The target was the copper chaperone PCu(A)C from Gammaproteobacteria, modelled with this sequence: MKLKQMRLLLLSVVFFLSSCSNSNDSQIMITDINIIQPLPGKSISAGYFTLTNNTESLIEITKITSPDFESIQIHDSVLDEGIVKMQRIDSLQIKAKSRLVLENGGKHLMLIDKKNSSEMISLNFYEEEKLLISLKTNLTLRSK

The starting binder was a 112-residue nanobody: EVQLVESGGGLVQAGGSLRLSCVASGIDISSMIMAWYRQPPGNERDWVATIIGGKTAYADSVKGRFTVSRDNAKNTLYLQMNSLEPEDTATYYCWDFIFDIWGQGTLVTVSS

The site comprised target strand residues, chiefly I44 to A46, I83 to M86 and H108 to M110, and the loops around L39, G105 and R142. The binder's CDR1 lay along target V84 to M86, with G26 and D28 forming backbone hydrogen bonds to target V84. CDR2 and framework residue W47 met target P40 to K42, while CDR3 presented the hydrophobic side chains of W95, F97, I98 and F99. Numbering runs sequentially along each chain and follows no antibody scheme. All structures and binding effects described here were computed, and none was measured. Each design was made from the best one so far, termed the baseline.

The binder edits D28Y+I52F were predicted to be deleterious. D28 had bonded to target V84 and rested against target K85, while I52 had contacted target K42. The variant could not be placed reliably on the target, so its contacts offered no explanation, and neither aromatic replacement could be blamed individually.

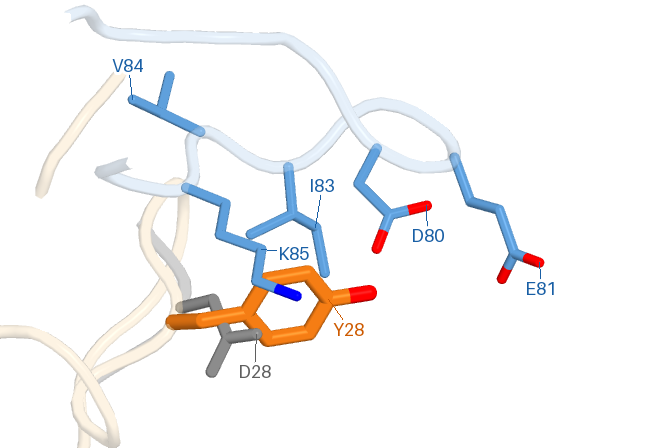
D28Y is shown with the old side chain in gray, the new one in orange, and target D80, E81, I83, V84 and K85 in blue. These views use one predicted model apiece and draw its polar contacts as dashes; the description keeps to bonds found in a majority of the models.

G26E+S31L was likewise predicted to bind worse than the starting design. No trustworthy binding arrangement emerged. S31 had hydrogen-bonded to the backbone of target M86, which a leucine side chain cannot do. That loss may have contributed, although so may the charge introduced at binder position 26, beside target V84.

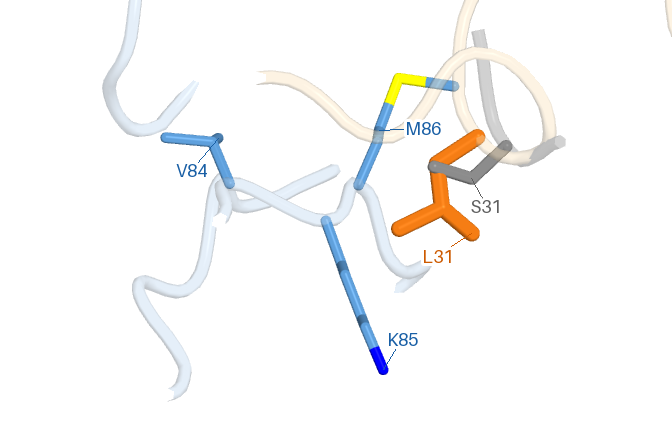
S31L is shown near target V84, K85 and M86, with the variant superimposed on the earlier design's pose.

A design carrying G26K+K55F was predicted to bind better and became the baseline. K26 kept the backbone bond to target V84, whereas F55 made no consistent contact in place of a lysine that had only grazed target K42. Elsewhere, binder T50 gained a hydrogen bond to the backbone of target P40, and binder F97 reached target M110. The benefit may therefore have been indirect, and it could not be assigned to either edit.

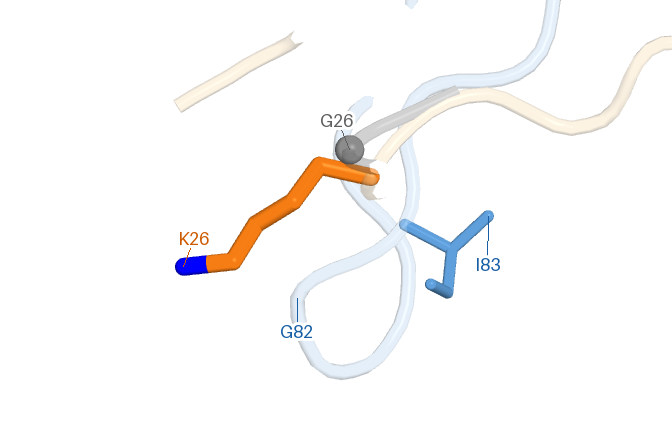
G26K is shown beside target G82 and I83.

I27V was predicted to be neutral and was not retained. The isoleucine had only brushed target I83 and V84, while the shorter valine settled against V84. Binder M32, however, lost contact with target K85 and M86, which possibly offset the gain.

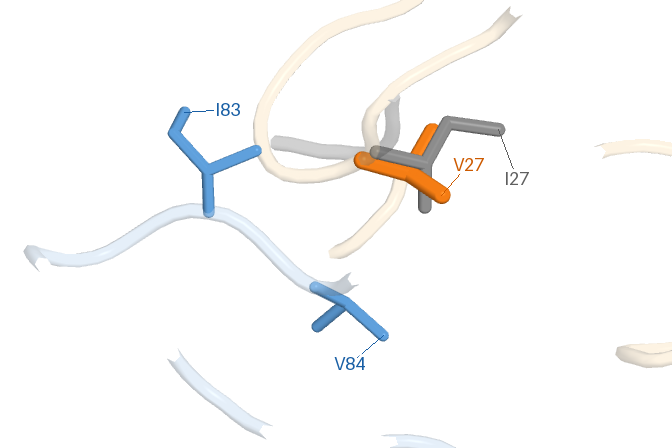
I27V is shown with target I83 and V84.

D28E was expected neither to help nor to hurt, and the baseline stood. Glutamate preserved the negative charge, the backbone bond to target V84 and the packing against target K85, so its extra methylene apparently mattered little.

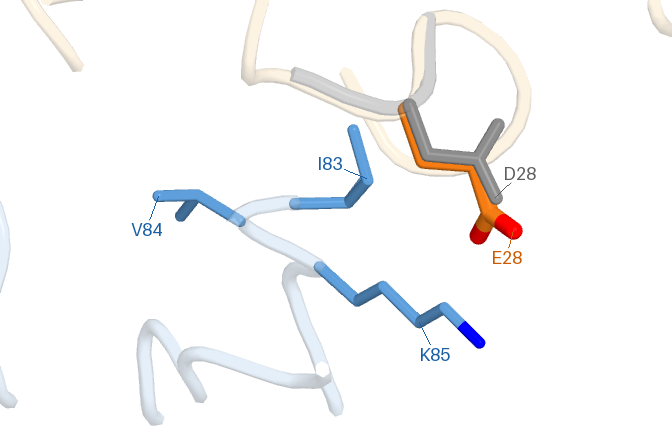
D28E is shown alongside target I83, V84 and K85.

F97Y left predicted binding about the same and was set aside. Both rings lay against target L39, S45, A46 and R142. Tyrosine added a hydrogen bond to the backbone of target A46 but lost target M110, and binder F55 came into contact with target G41. The new bond may only have repaid the lost packing and the cost of removing a hydroxyl from water.

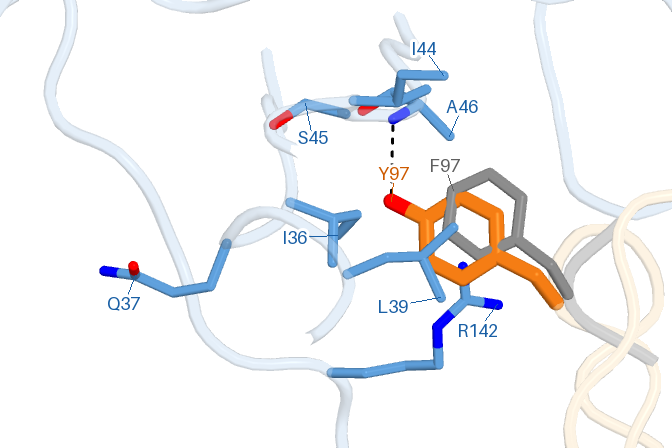
F97Y is shown among target residues including L39, S45, A46 and R142.

I98L was predicted to be strongly beneficial and was carried forward. Isoleucine had contacted target M86, H108 and M110. Leucine kept M86 and moved against target G105, with which it formed a backbone-to-backbone hydrogen bond. The two side chains are isomers, but leucine branches farther from the main chain, which plausibly let CDR3 approach this target loop. The gain came even though binder I52 lost contact with target I44, and binder F97 with target S45.

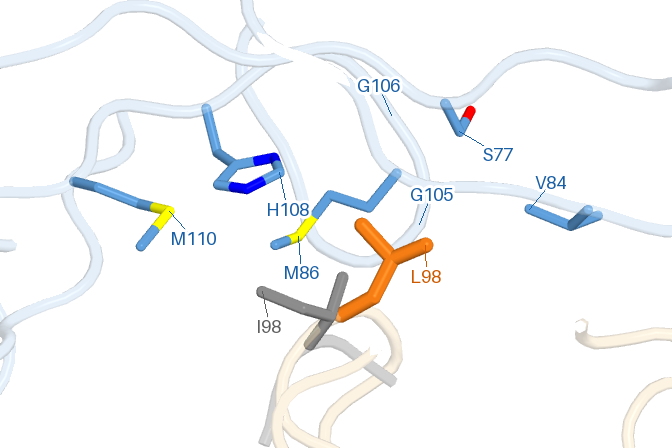
I98L is shown with target residues including M86, G105, H108 and M110.

On the baseline containing L98, F97Y was predicted to bind far worse. Phenylalanine had occupied a hydrophobic patch formed by target L39, I44, A46 and M110. Tyrosine left I44 and M110 for target I36, S45 and R142, and bonded to the backbones of target Q37 and A46. Meanwhile, binder L98 gained target H108 but lost both its packing and its bond to target G105. The added polar contacts apparently could not compensate for this rearrangement of CDR3.

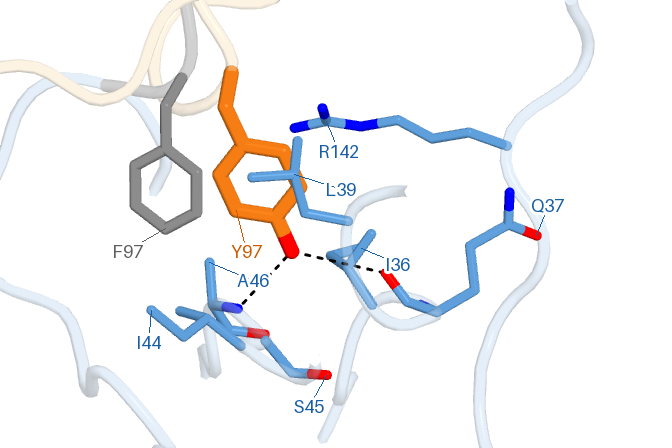
F97Y is shown near target residues including I36, Q37, I44 and A46.

I27F+D28S was expected to hurt substantially and was discarded. F27 pressed on target V84, which isoleucine had scarcely reached. S28 retained the backbone bond to that valine and the packing on target K85, but lost the salt bridge that D28 made with K85 in this baseline. Removal of the charge pair was a plausible cause, although the bulk of F27 could not be excluded.

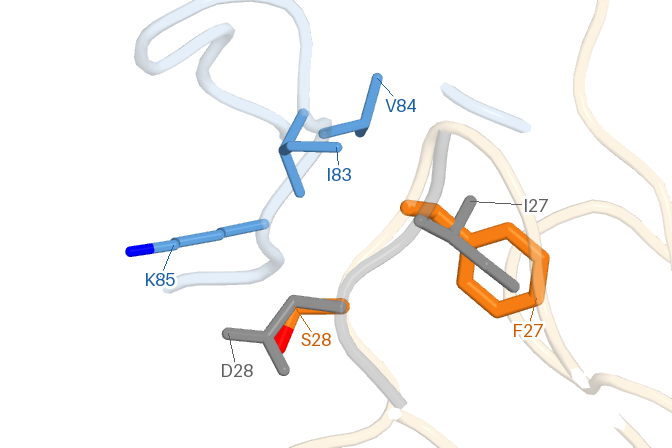
I27F+D28S is shown against target I83, V84 and K85.

For M32V, the predicted effect was neutral, and methionine was kept. Its long side chain had spanned target V84, K85 and M86, whereas valine only skimmed M86. Binder I33 gained contact with target L39, perhaps making up for the reduced packing.

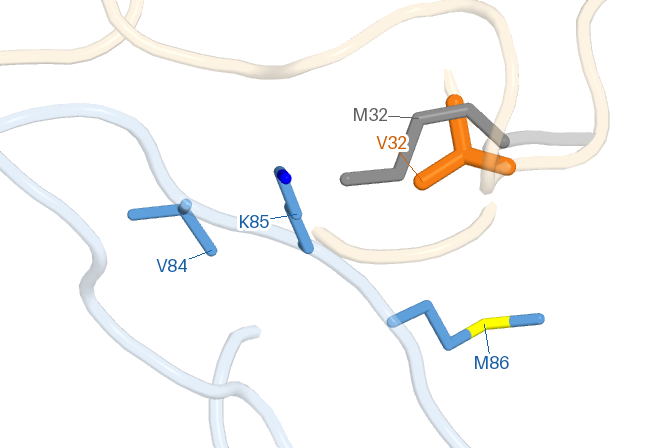
M32V is shown next to target V84, K85 and M86.

I52G was expected to help and entered the baseline. Removing the side chain ended this position's contact with target K42, but binder F55 now lay against target I44, and binder S31 against target M86. The space or backbone freedom provided by glycine may have allowed CDR2 to seat its aromatic ring on a hydrophobic partner.

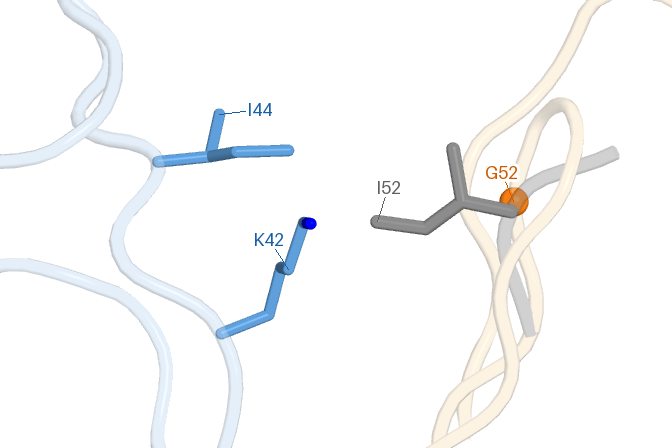
I52G is shown with target K42 and I44.

With G52 in place, F97Y was predicted to be strongly deleterious. Tyrosine exchanged contact with target I44 for target R142 and again bonded to the backbone of target A46. This time binder L98 kept its bond to target G105, so loss of that bond could not be the general explanation. A similar tyrosine placement had been neutral before I98L, and the contacts did not fully account for the penalty.

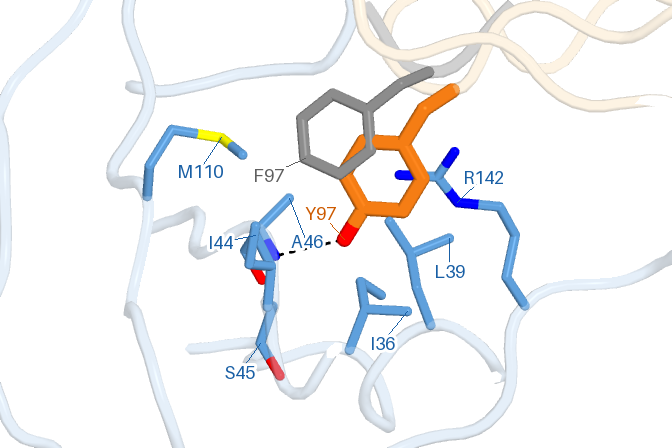
F97Y is shown amid target residues including I44, A46, M110 and R142.

The M32K design was predicted to bind much worse than the baseline. Lysine maintained none of methionine's contacts with target V84 to M86, and neighbouring binder S31 lost its hydrogen bond and packing with target M86. New contacts from binder I33 to target L39 and from binder L98 to target H108 did not make up for this. Because valine had given up most of the same packing without penalty, the likelier problem was the positive charge near target K85, or the disturbance of S31.

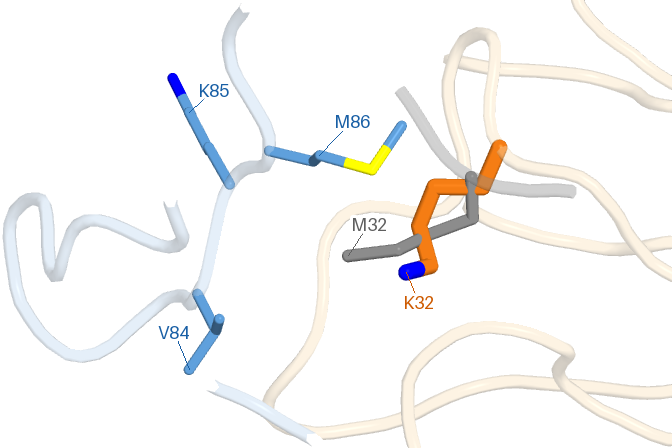
M32K is shown facing target V84, K85 and M86.

K26R made no appreciable difference to predicted binding and was not adopted. Arginine kept the backbone bond to target V84 and added packing and a hydrogen bond at target G82. Such contacts may be worth little when they require a long, flexible side chain to become ordered.

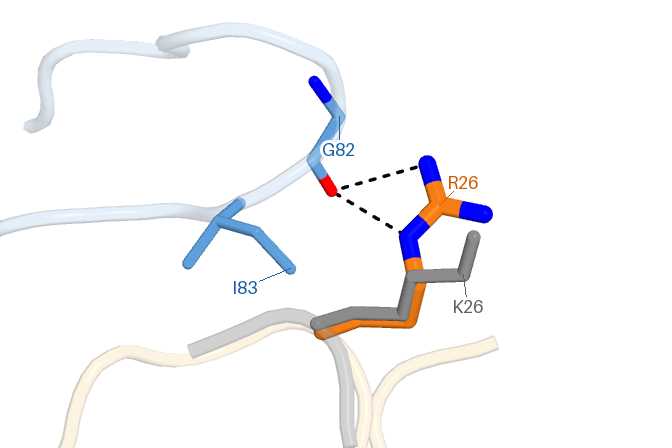
K26R is shown close to target G82 and I83.

F97Y+D100N was predicted to be beneficial and was accepted. Tyrosine here took up a different position, leaving target L39 and I44 to lie against target A46, M86, H108 and M110, and hydrogen-bonding to H108. D100 had made only marginal contact with target N104 and S143, whereas N100 rested on target R142 and bonded to the backbone of S143. Binder W95 also regained target R142. Since F97Y alone had been strongly disfavored on this same baseline, D100N made the difference in the presence of tyrosine, perhaps by engaging R142 and redirecting the ring. Its effect alone was not examined.

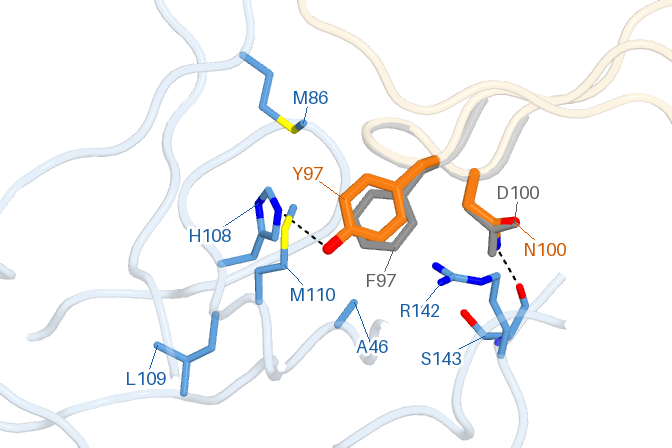
F97Y+D100N is shown with target residues including M86, H108, M110, R142 and S143.

The best design overall thus carried G26K+I52G+K55F+F97Y+I98L+D100N. Its interface was modelled with confidence, and it was predicted to bind far better than the starting nanobody. Its sequence was: EVQLVESGGGLVQAGGSLRLSCVASKIDISSMIMAWYRQPPGNERDWVATIGGGFTAYADSVKGRFTVSRDNAKNTLYLQMNSLEPEDTATYYCWDYLFNIWGQGTLVTVSS

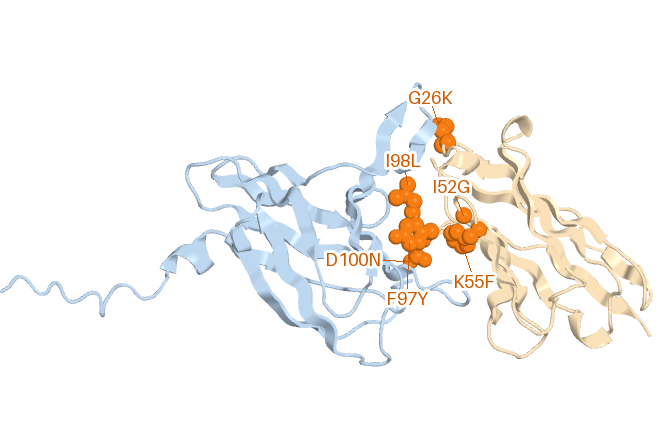
The whole final complex is shown with the target in pale blue, the binder in pale orange and the side chains that differ from the start as orange spheres.

Taken together, the predictions favored a binder whose CDR1 paired with target V84 through the backbones of positions 26 and 28. Lysine or arginine served at binder position 26, either acidic residue at 28, serine at 31, and methionine or valine at 32. In CDR2, they favored glycine at 52 alongside a phenylalanine at 55 that covered target K42 and I44. Binder W47, A57, W95 and F99 also supplied packing, but were never varied.

In CDR3, the largest predicted gain came from leucine at 98, set against target M86 and G105. Beside it, the predictions favored phenylalanine at 97 or, better, tyrosine paired with asparagine at 100, engaging target H108 and S143. They argued against Y97 next to L98 while D100 remained, against lysine at binder position 32, and against the paired edits that added bulk while removing the acid at 28 or the serine at 31.